# Shaping a minibinder for fungal glycogen synthase

The starting design is a 73-residue minibinder that lays its first strand alongside a strand of the target, a portion of fungal glycogen synthase. All structures and binding effects here are computed and would need experiments to confirm them.

Target sequence: MATQRNVHKPLLFEIAWEVANKVGGIYTVLKSKAPVTCHEYGDRYTMIGPLSYKTAPLEVETLEPDTPELRLTLESMKERGVKFLYGRWLIEGAPKVLLFDTGSVYHKLDEWKGDLWNVAGIPSPPNDHETNEAILFGYLVAWFLGEAWTVQY

Starting binder: GIMVRIRLDEVPADAELLPGLKPSDDGKSLYVAIVARRPDGTLRELGRFALSGDEAPEPVPLEDFPVFRAPRR

Backbone model:
Amino acid sequence: MATQRNVHKPLLFEIAWEVANKVGGIYTVLKSKAPVTCHEYGDRYTMIGPLSYKTAPLEVETLEPDTPELRLTLESMKERGVKFLYGRWLIEGAPKVLLFDTGSVYHKLDEWKGDLWNVAGIPSPPNDHETNEAILFGYLVAWFLGEAWTVQY
Amino acid sequence: GIMVRIRLDEVPADAELLPGLKPSDDGKSLYVAIVARRPDGTLRELGRFALSGDEAPEPVPLEDFPVFRAPRR
Repeated sequence: MATQRNVHKPLLFEIAWEVANKVGGIYTVLKSKAPVTCHEYGDRYTMIGPLSYKTAPLEVETLEPDTPELRLTLESMKERGVKFLYGRWLIEGAPKVLLFDTGSVYHKLDEWKGDLWNVAGIPSPPNDHETNEAILFGYLVAWFLGEAWTVQY
Repeated sequence: GIMVRIRLDEVPADAELLPGLKPSDDGKSLYVAIVARRPDGTLRELGRFALSGDEAPEPVPLEDFPVFRAPRR
């Protein structure tokens, strides 16, 4: 049995709605803190957000996934139809970013809303775009982290 | 918090990562959490954030947060 080694600083993921997408004040907070975190973690630091096709071309330089957990996990998700953009946010520190296209999994929305009802008894929220994207994004993030976790181990 | 910050070495080795989703009381925000669940059912929240930027998520006890299985394939 092969033993995973964790002899260096661990991988750090930061998940937020406004990564590389200025829709409010949290964008500025993320942008201002990223250089310090990049100095500490280097390429072990990845920020995760939803993909905006309007803003991402202006803010992100596309790269190929460059770590085993990123590559293996993202390839698995891509085989399931998930679309994403991976690269560097074009700010000081150039942190790695992973942006998920929630639209690529829109066909899962009813299933995942059913999970909310069946598992937690949460009444279906209003069928509005922002709430639906939040549901899809939350599930995509949990999916990614769960698989990336197993590779790191 | 305004983001979920996860260091992989802080997650128990036998844990499954799951989302937690909870609408705010006014229905204008959705709180998203990432939760580690061990085989014995013990839960540890790794972090949470709100999708609207109006205010920080309210402190909600972890046992009150709905937790769902993330798809794996």

Binder Val4, Ile6 and Leu8 form backbone hydrogen bonds with target Ile15, Phe13 and Leu11, respectively, and binder Arg5 makes a salt bridge with target Glu14. Binder Leu17, Pro19, Leu21, Leu30, Ile34 and Phe49 cover a largely nonpolar helical face between target Ala134 and Gly146. In the binder's tail, Phe68 rests against target Asp115, Leu116, Val119 and Tyr139.

Each design mutates the baseline, the best binder so far, and is compared with it.

## Design 1

Is Met3→Glu + Ile6→Val + Leu17→Glu + Arg73→Trp a tighter or a looser binder than the baseline?

Result: Looser, by prediction, with no reliable pose. Binder Met3 lies against target Glu14, and binder Leu17 against target Leu145 and Gly146. The glutamates might bring repulsion at the first site and buried charge at the second, but neither is tested alone.

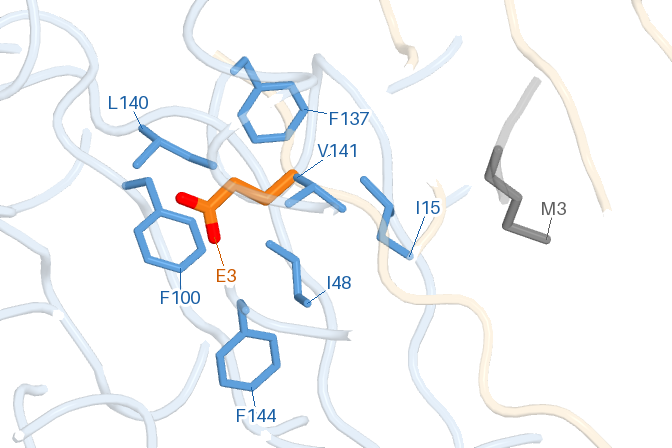
Met3→Glu overlaid on the baseline pose near target Ile15, Phe137 and Val141, with the old side chain gray, the new one orange and target residues blue. These views use one predicted model apiece and draw its polar contacts as dashes; the text follows the consensus of the predictions, so the two can differ.

## Design 2

Suppose Ile6→Val + Pro71→Asp is introduced. What happens to binding?

Result: Probably little change, the model says. Binder Val6 keeps the backbone bond to target Phe13 and packs against target Leu145 instead of Ile15. Binder Asp71 only grazes target Trp143, where proline sat snugly. The baseline stays.

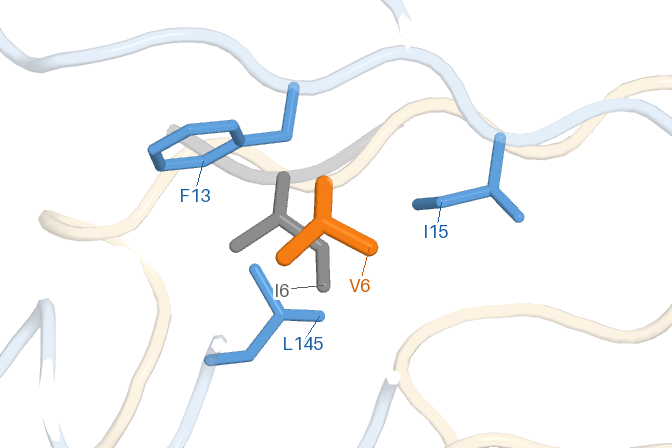
Ile6→Val with target Phe13, Ile15 and Leu145.

## Design 3

Does binding rise after Ala15→Leu?

Result: No, it is predicted to fall, and the placement becomes uncertain. Binder Ala15 has no lasting target contact, so contacts do not explain this. A larger side chain may disturb the binder's own loop.

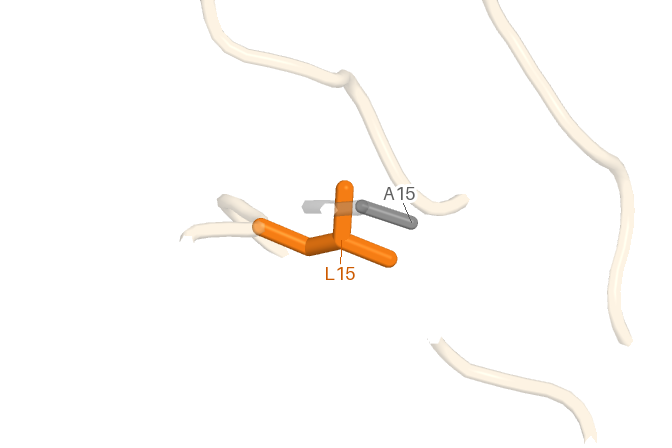
Ala15→Leu, with no target residue close enough to draw.

## Design 4

Against the baseline, does Ile6→Leu bind more tightly or more loosely?

Result: Neither; predicted affinity is about the same, and the baseline stays. Binder Leu6 stops packing against target Ile15 but retains the backbone bond to target Phe13. Strand pairing seems to matter more here than the exact shape of the aliphatic side chain.

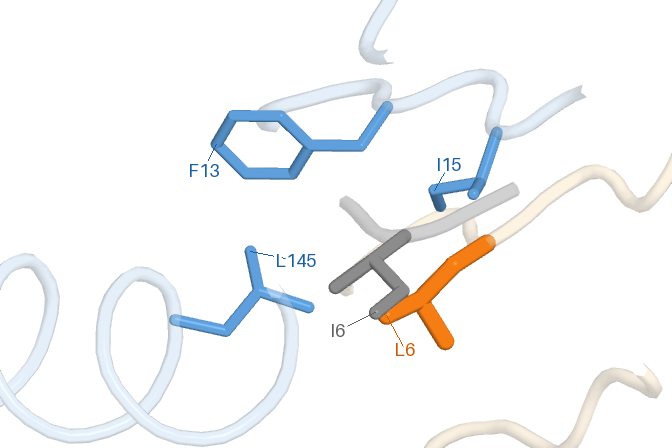
Ile6→Leu beside target Phe13, Ile15 and Leu145.

## Design 5

What would Leu51→Pro do to binding?

Result: It would likely improve in the model, and this becomes the baseline. Binder Pro51 keeps leucine's contact with target Trp17 and trades target Ala134 for Glu130. Proline restricts the backbone and sits well against aromatic rings, so it may steady this loop beside the tryptophan.

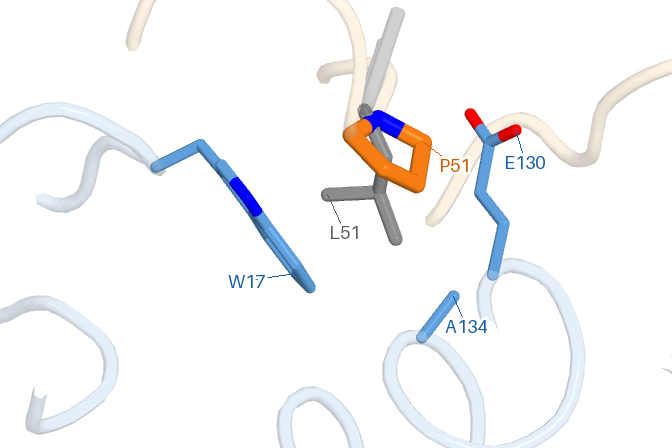
Leu51→Pro with target Trp17, Glu130 and Ala134.

## Design 6

Is binding stronger after Phe68→Leu?

Result: No, computed binding falls. Binder Leu68 still meets target Leu116 and Tyr139 but loses Asp115. In this version of the tail, the broad aromatic ring probably covers the patch better.

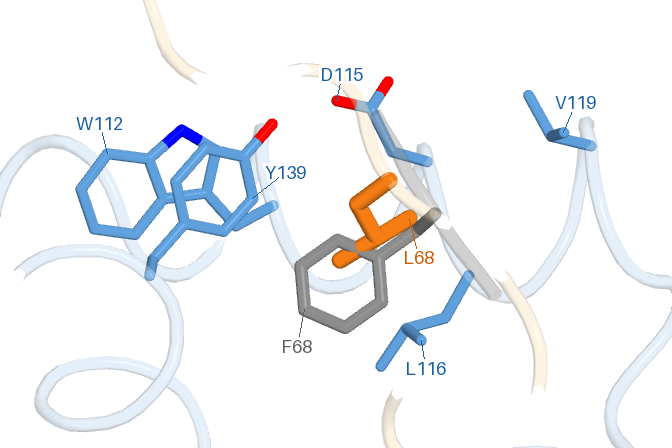
Phe68→Leu among target Asp115, Leu116, Val119 and Tyr139.

## Design 7

Is the Asp9→Glu + Pro12→Gly variant tighter or looser than the baseline?

Result: Much looser, as predicted, with no dependable pose. In the baseline, binder Asp9 packs against target Pro10 and makes a backbone hydrogen bond to target Tyr153, while binder Pro12 just brushes target Trp149. Flexible glycine could unsettle this loop, though the glutamate may also contribute.

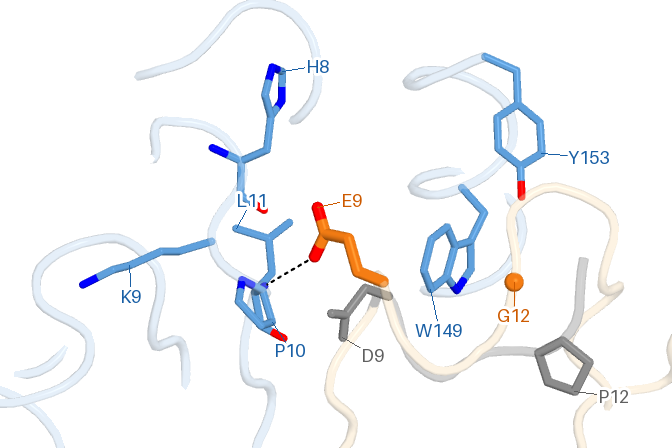
Asp9→Glu and Pro12→Gly near target Pro10, Trp149 and Tyr153.

## Design 8

Suppose the binder receives Pro51→Leu + Ser52→Leu. How does binding respond?

Result: It is expected to weaken. Binder Leu51 returns to target Trp17 and Ala134, and binder Leu52 adds packing against target Glu130 and Thr131, both polar partners for a greasy side chain. The decline fits a preference for proline at 51, but Leu52 may share in it.

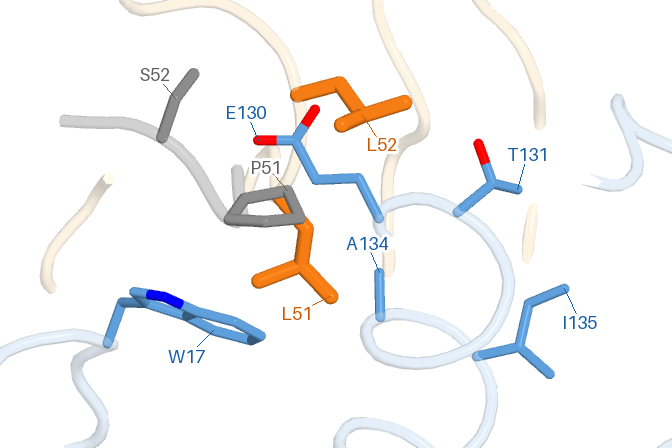
Pro51→Leu and Ser52→Leu with target Trp17, Glu130, Thr131 and Ala134.

## Design 9

Does binding rise with Pro12→Trp + Pro19→Glu?

Result: No, predicted binding falls sharply, and no convincing pose emerges. Binder Pro19 nestles against target Gly138, Tyr139 and Ala142, where a carboxylate would find no positive partner. Binder Pro12 is also replaced, as in design 7, so either mutation could be responsible.

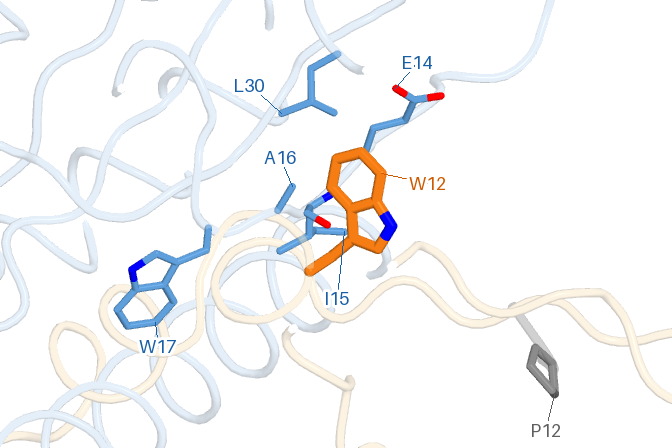
Pro12→Trp overlaid on the baseline pose, with target Glu14, Ile15, Ala16 and Trp17.

## Design 10

Does Ile6→Ala + Asp14→Leu + Lys28→Arg + Leu30→Asp tighten or loosen binding?

Result: It greatly loosens predicted binding and leaves the pose unresolved. Alanine removes most of the binder side chain that meets target Ile15, and aspartate puts charge where binder Leu30 meets target Thr131. Both are plausible costs, although the peripheral mutations at 14 and 28 cannot be excluded.

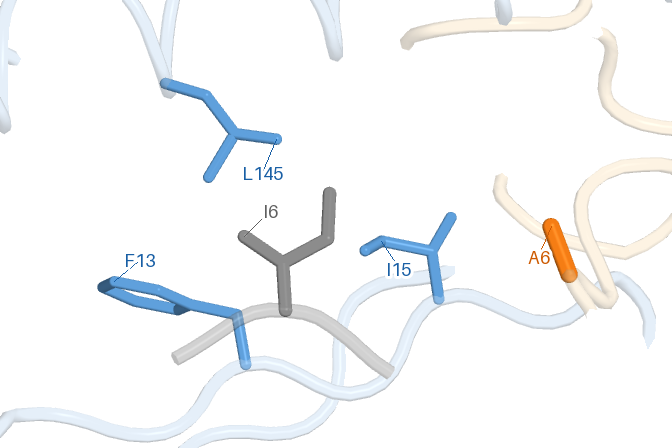
Ile6→Ala overlaid on the baseline pose beside target Phe13, Ile15 and Leu145.

## Design 11

What happens to binding if Arg7→Leu + Phe68→Ala is introduced?

Result: It probably weakens, according to the model. Binder Leu7 packs against target Pro10, Leu12 and Tyr41, which arginine only skimmed. Binder Ala68, however, gives up target Asp115, Leu116 and Tyr139. Design 6 suggests the missing ring is the likelier cost.

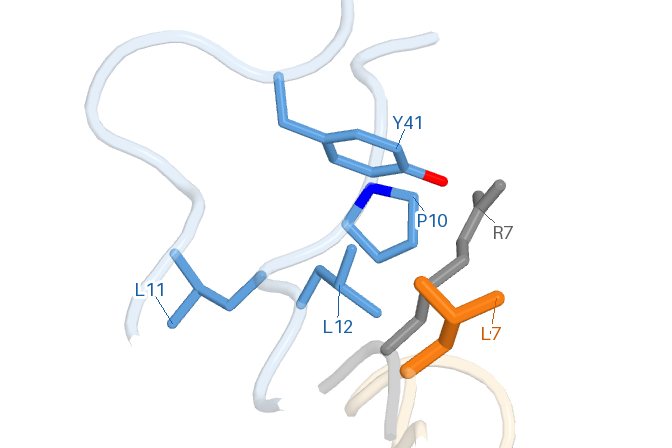
Arg7→Leu with target Pro10, Leu11, Leu12 and Tyr41.

## Design 12

Does Val4→Ala raise binding?

Result: Yes, predicted binding rises greatly, giving a new baseline. Binder Ala4 keeps both the backbone bond and the packing with target Ile15. Elsewhere, binder Pro23 gains target Ile122 and binder Leu30 gains target Ala134, while other contacts lapse. These shifts hardly explain so large an effect; a smaller side chain may let the strands settle together more easily.

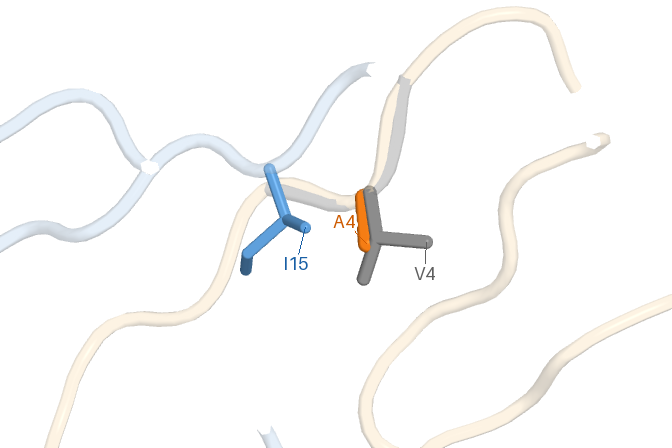
Val4→Ala beside target Ile15.

## Design 13

Relative to the baseline, is Asp14→Ser + Phe49→Ala tighter or looser?

Result: Far looser, by prediction. Binder position 14 has no steady target contact with either side chain. Binder Phe49 packs against target Ile15 and Phe137, whereas alanine only brushes target Trp17. An emptied hydrophobic pocket is the likely cause, though the mutations are not separated.

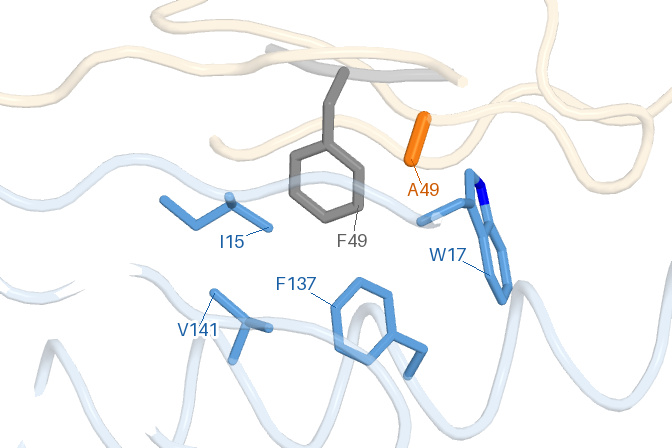
Phe49→Ala with target Ile15, Trp17, Phe137 and Val141.

## Design 14

Suppose Leu17→Met is made. What becomes of binding?

Result: Little change is predicted, and leucine stays. Binder Met17 keeps target Leu145 and Gly146 and also reaches Ala142. Either nonpolar side chain appears to cover this helical surface adequately.

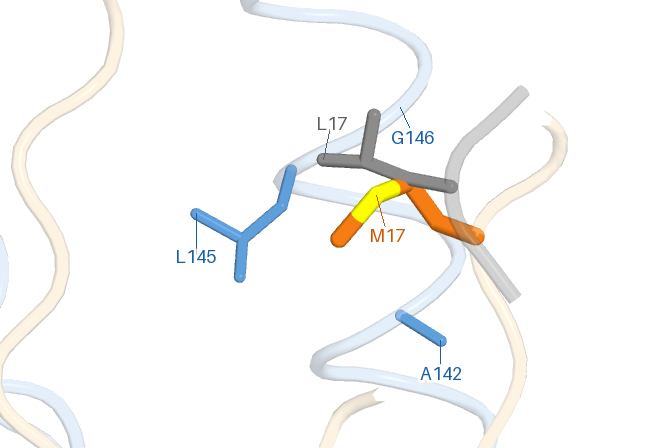
Leu17→Met against target Ala142, Leu145 and Gly146.

## Design 15

Does binding rise after Ser52→Pro + Val67→Ile + Phe68→Leu + Ala70→Val?

Result: Yes, it rises in the model, and all four are carried forward. Binder Pro52 packs against target Trp17, Glu18 and Val23, where serine only grazed Glu18. In the binder's tail, Ile67 remains marginal, Leu68 covers less than phenylalanine, and Val70 trades packing on target Ala142 for a light touch on Tyr139. Since Phe68→Leu alone was unfavorable earlier, Pro52 is a plausible but unproven source of the gain.

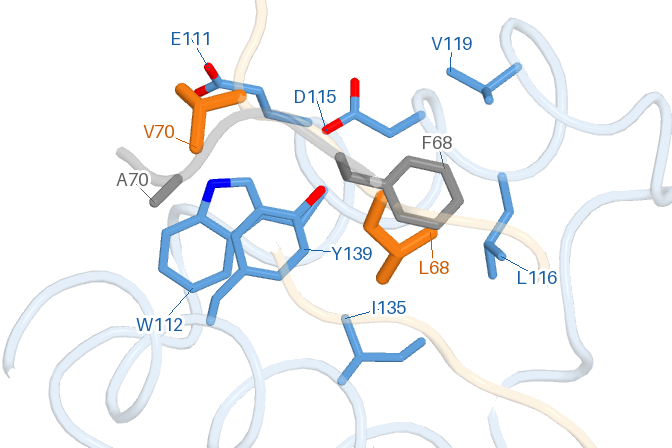
Phe68→Leu and Ala70→Val near target Trp112, Leu116, Val119 and Tyr139.

## Design 16

Is Leu68→Val a tighter or a looser binder than the baseline?

Result: Neither; computed affinity roughly matches, so leucine stays. Binder Val68 loses the packing against target Leu116 and Tyr139 at no evident cost. Perhaps this position contributes little once its aromatic ring is gone.

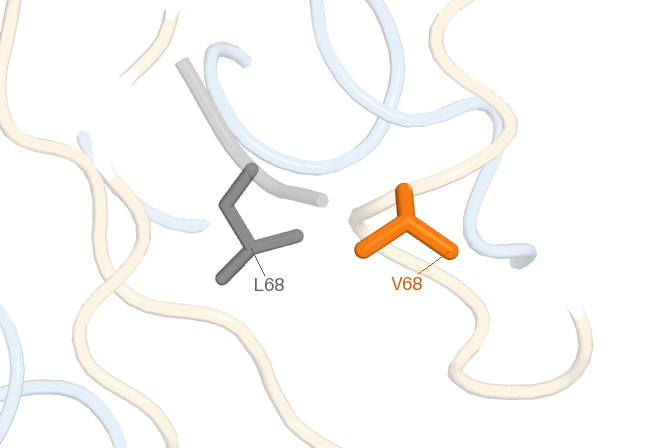
Leu68→Val, with the old binder overlaid on the new pose and no target residue close enough to draw.

## Design 17

How would binding respond to Met3→Ser + Pro19→Val?

Result: It is predicted to improve, and both mutations join the baseline. Binder Ser3 gives up methionine's packing on target Ile26 and Leu30 but hydrogen-bonds to target Glu14. Binder Val19 keeps proline's contacts with target Gly138 and Tyr139, and valine generally suits a strand better. Either change could help.

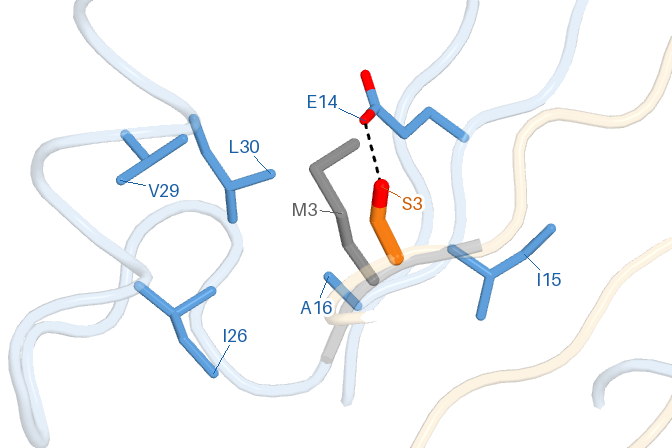
Met3→Ser near target Glu14, Ile26, Val29 and Leu30.

## Design 18

Is binding stronger with Val19→Thr + Leu21→Ser + Ile34→Arg + Pro66→Asp?

Result: No, predicted binding drops steeply, with no trustworthy pose. Binder Val19, Leu21 and Ile34 cover the helix from target Ile135 to Ala142, and binder Pro66 rests on target Leu116, Ala120 and Ile122. Polar or charged replacements probably spoil this hydrophobic layer, though their individual shares are unknown.

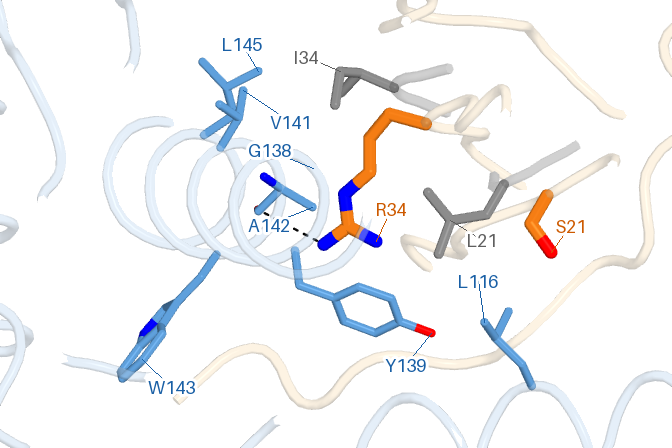
Ile34→Arg and Leu21→Ser near target Tyr139, Val141, Ala142 and Leu145.

## Design 19

Compared with the baseline, is Ser29→Thr + Val32→Ile tighter or looser?

Result: Tighter, by prediction, and both are kept. Binder position 29 stays clear of the target. Binder Ile32 packs against target Trp17, Ala134 and Gly138, where valine only skimmed the last two. Its extra carbon plausibly fills a gap, though Thr29 could help indirectly. The bond from binder Ser3 to target Glu14 disappears, so it seems dispensable.

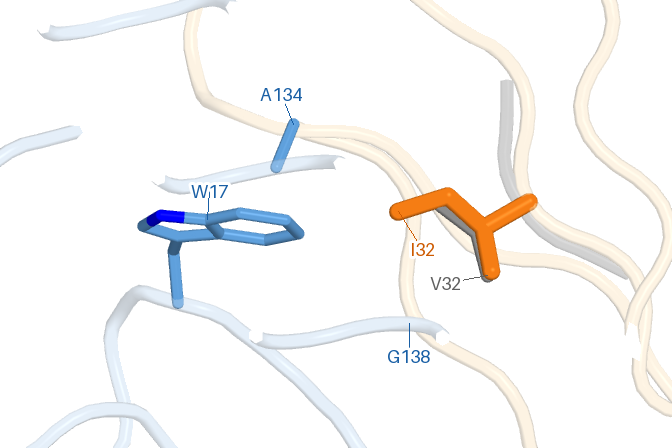
Val32→Ile with target Trp17, Ala134 and Gly138.

## What this target wants

Design 19 is the overall best, with a confidently modelled interface and far better predicted binding than the start. It carries Met3→Ser + Val4→Ala + Pro19→Val + Ser29→Thr + Val32→Ile + Leu51→Pro + Ser52→Pro + Val67→Ile + Phe68→Leu + Ala70→Val.

Final binder: GISARIRLDEVPADAELLVGLKPSDDGKTLYIAIVARRPDGTLRELGRFAPPGDEAPEPVPLEDFPILRVPRR

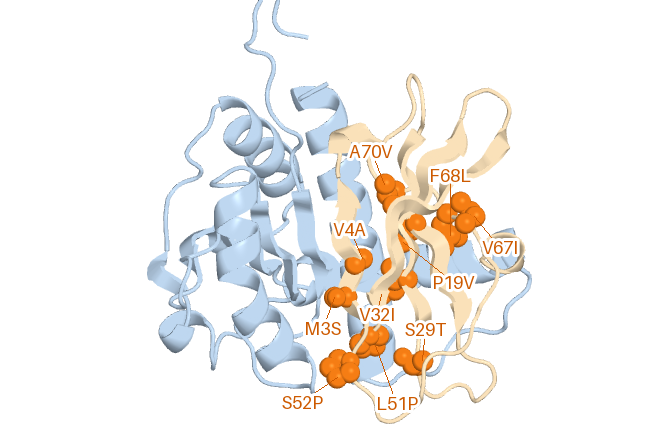
The whole final complex, with the target pale blue, the binder pale orange and side chains that differ from the start as orange spheres.

The predictions favor a binder strand paired with target Leu11, Phe13 and Ile15, with small alanine at binder position 4 and a medium aliphatic side chain at 6. Binder Arg5 supplies a salt bridge to target Glu14 in both the starting and final models.

Across the target's helical face, they favor nonpolar side chains at binder positions 17, 19, 21, 30, 32 and 34, with aromatic Phe49 against target Ile15 and Phe137. Beside target Trp17, proline is favored at binder position 51, and Pro52 and Ile32 belong to favorable combinations. At binder position 68, phenylalanine outperforms leucine in the direct comparison, although the best design carries leucine.

The predictions argue against leucine at binder position 15 and, on the weaker evidence of combined mutations, against replacing binder Pro12, shrinking binder Phe49, or putting charge into the hydrophobic layer.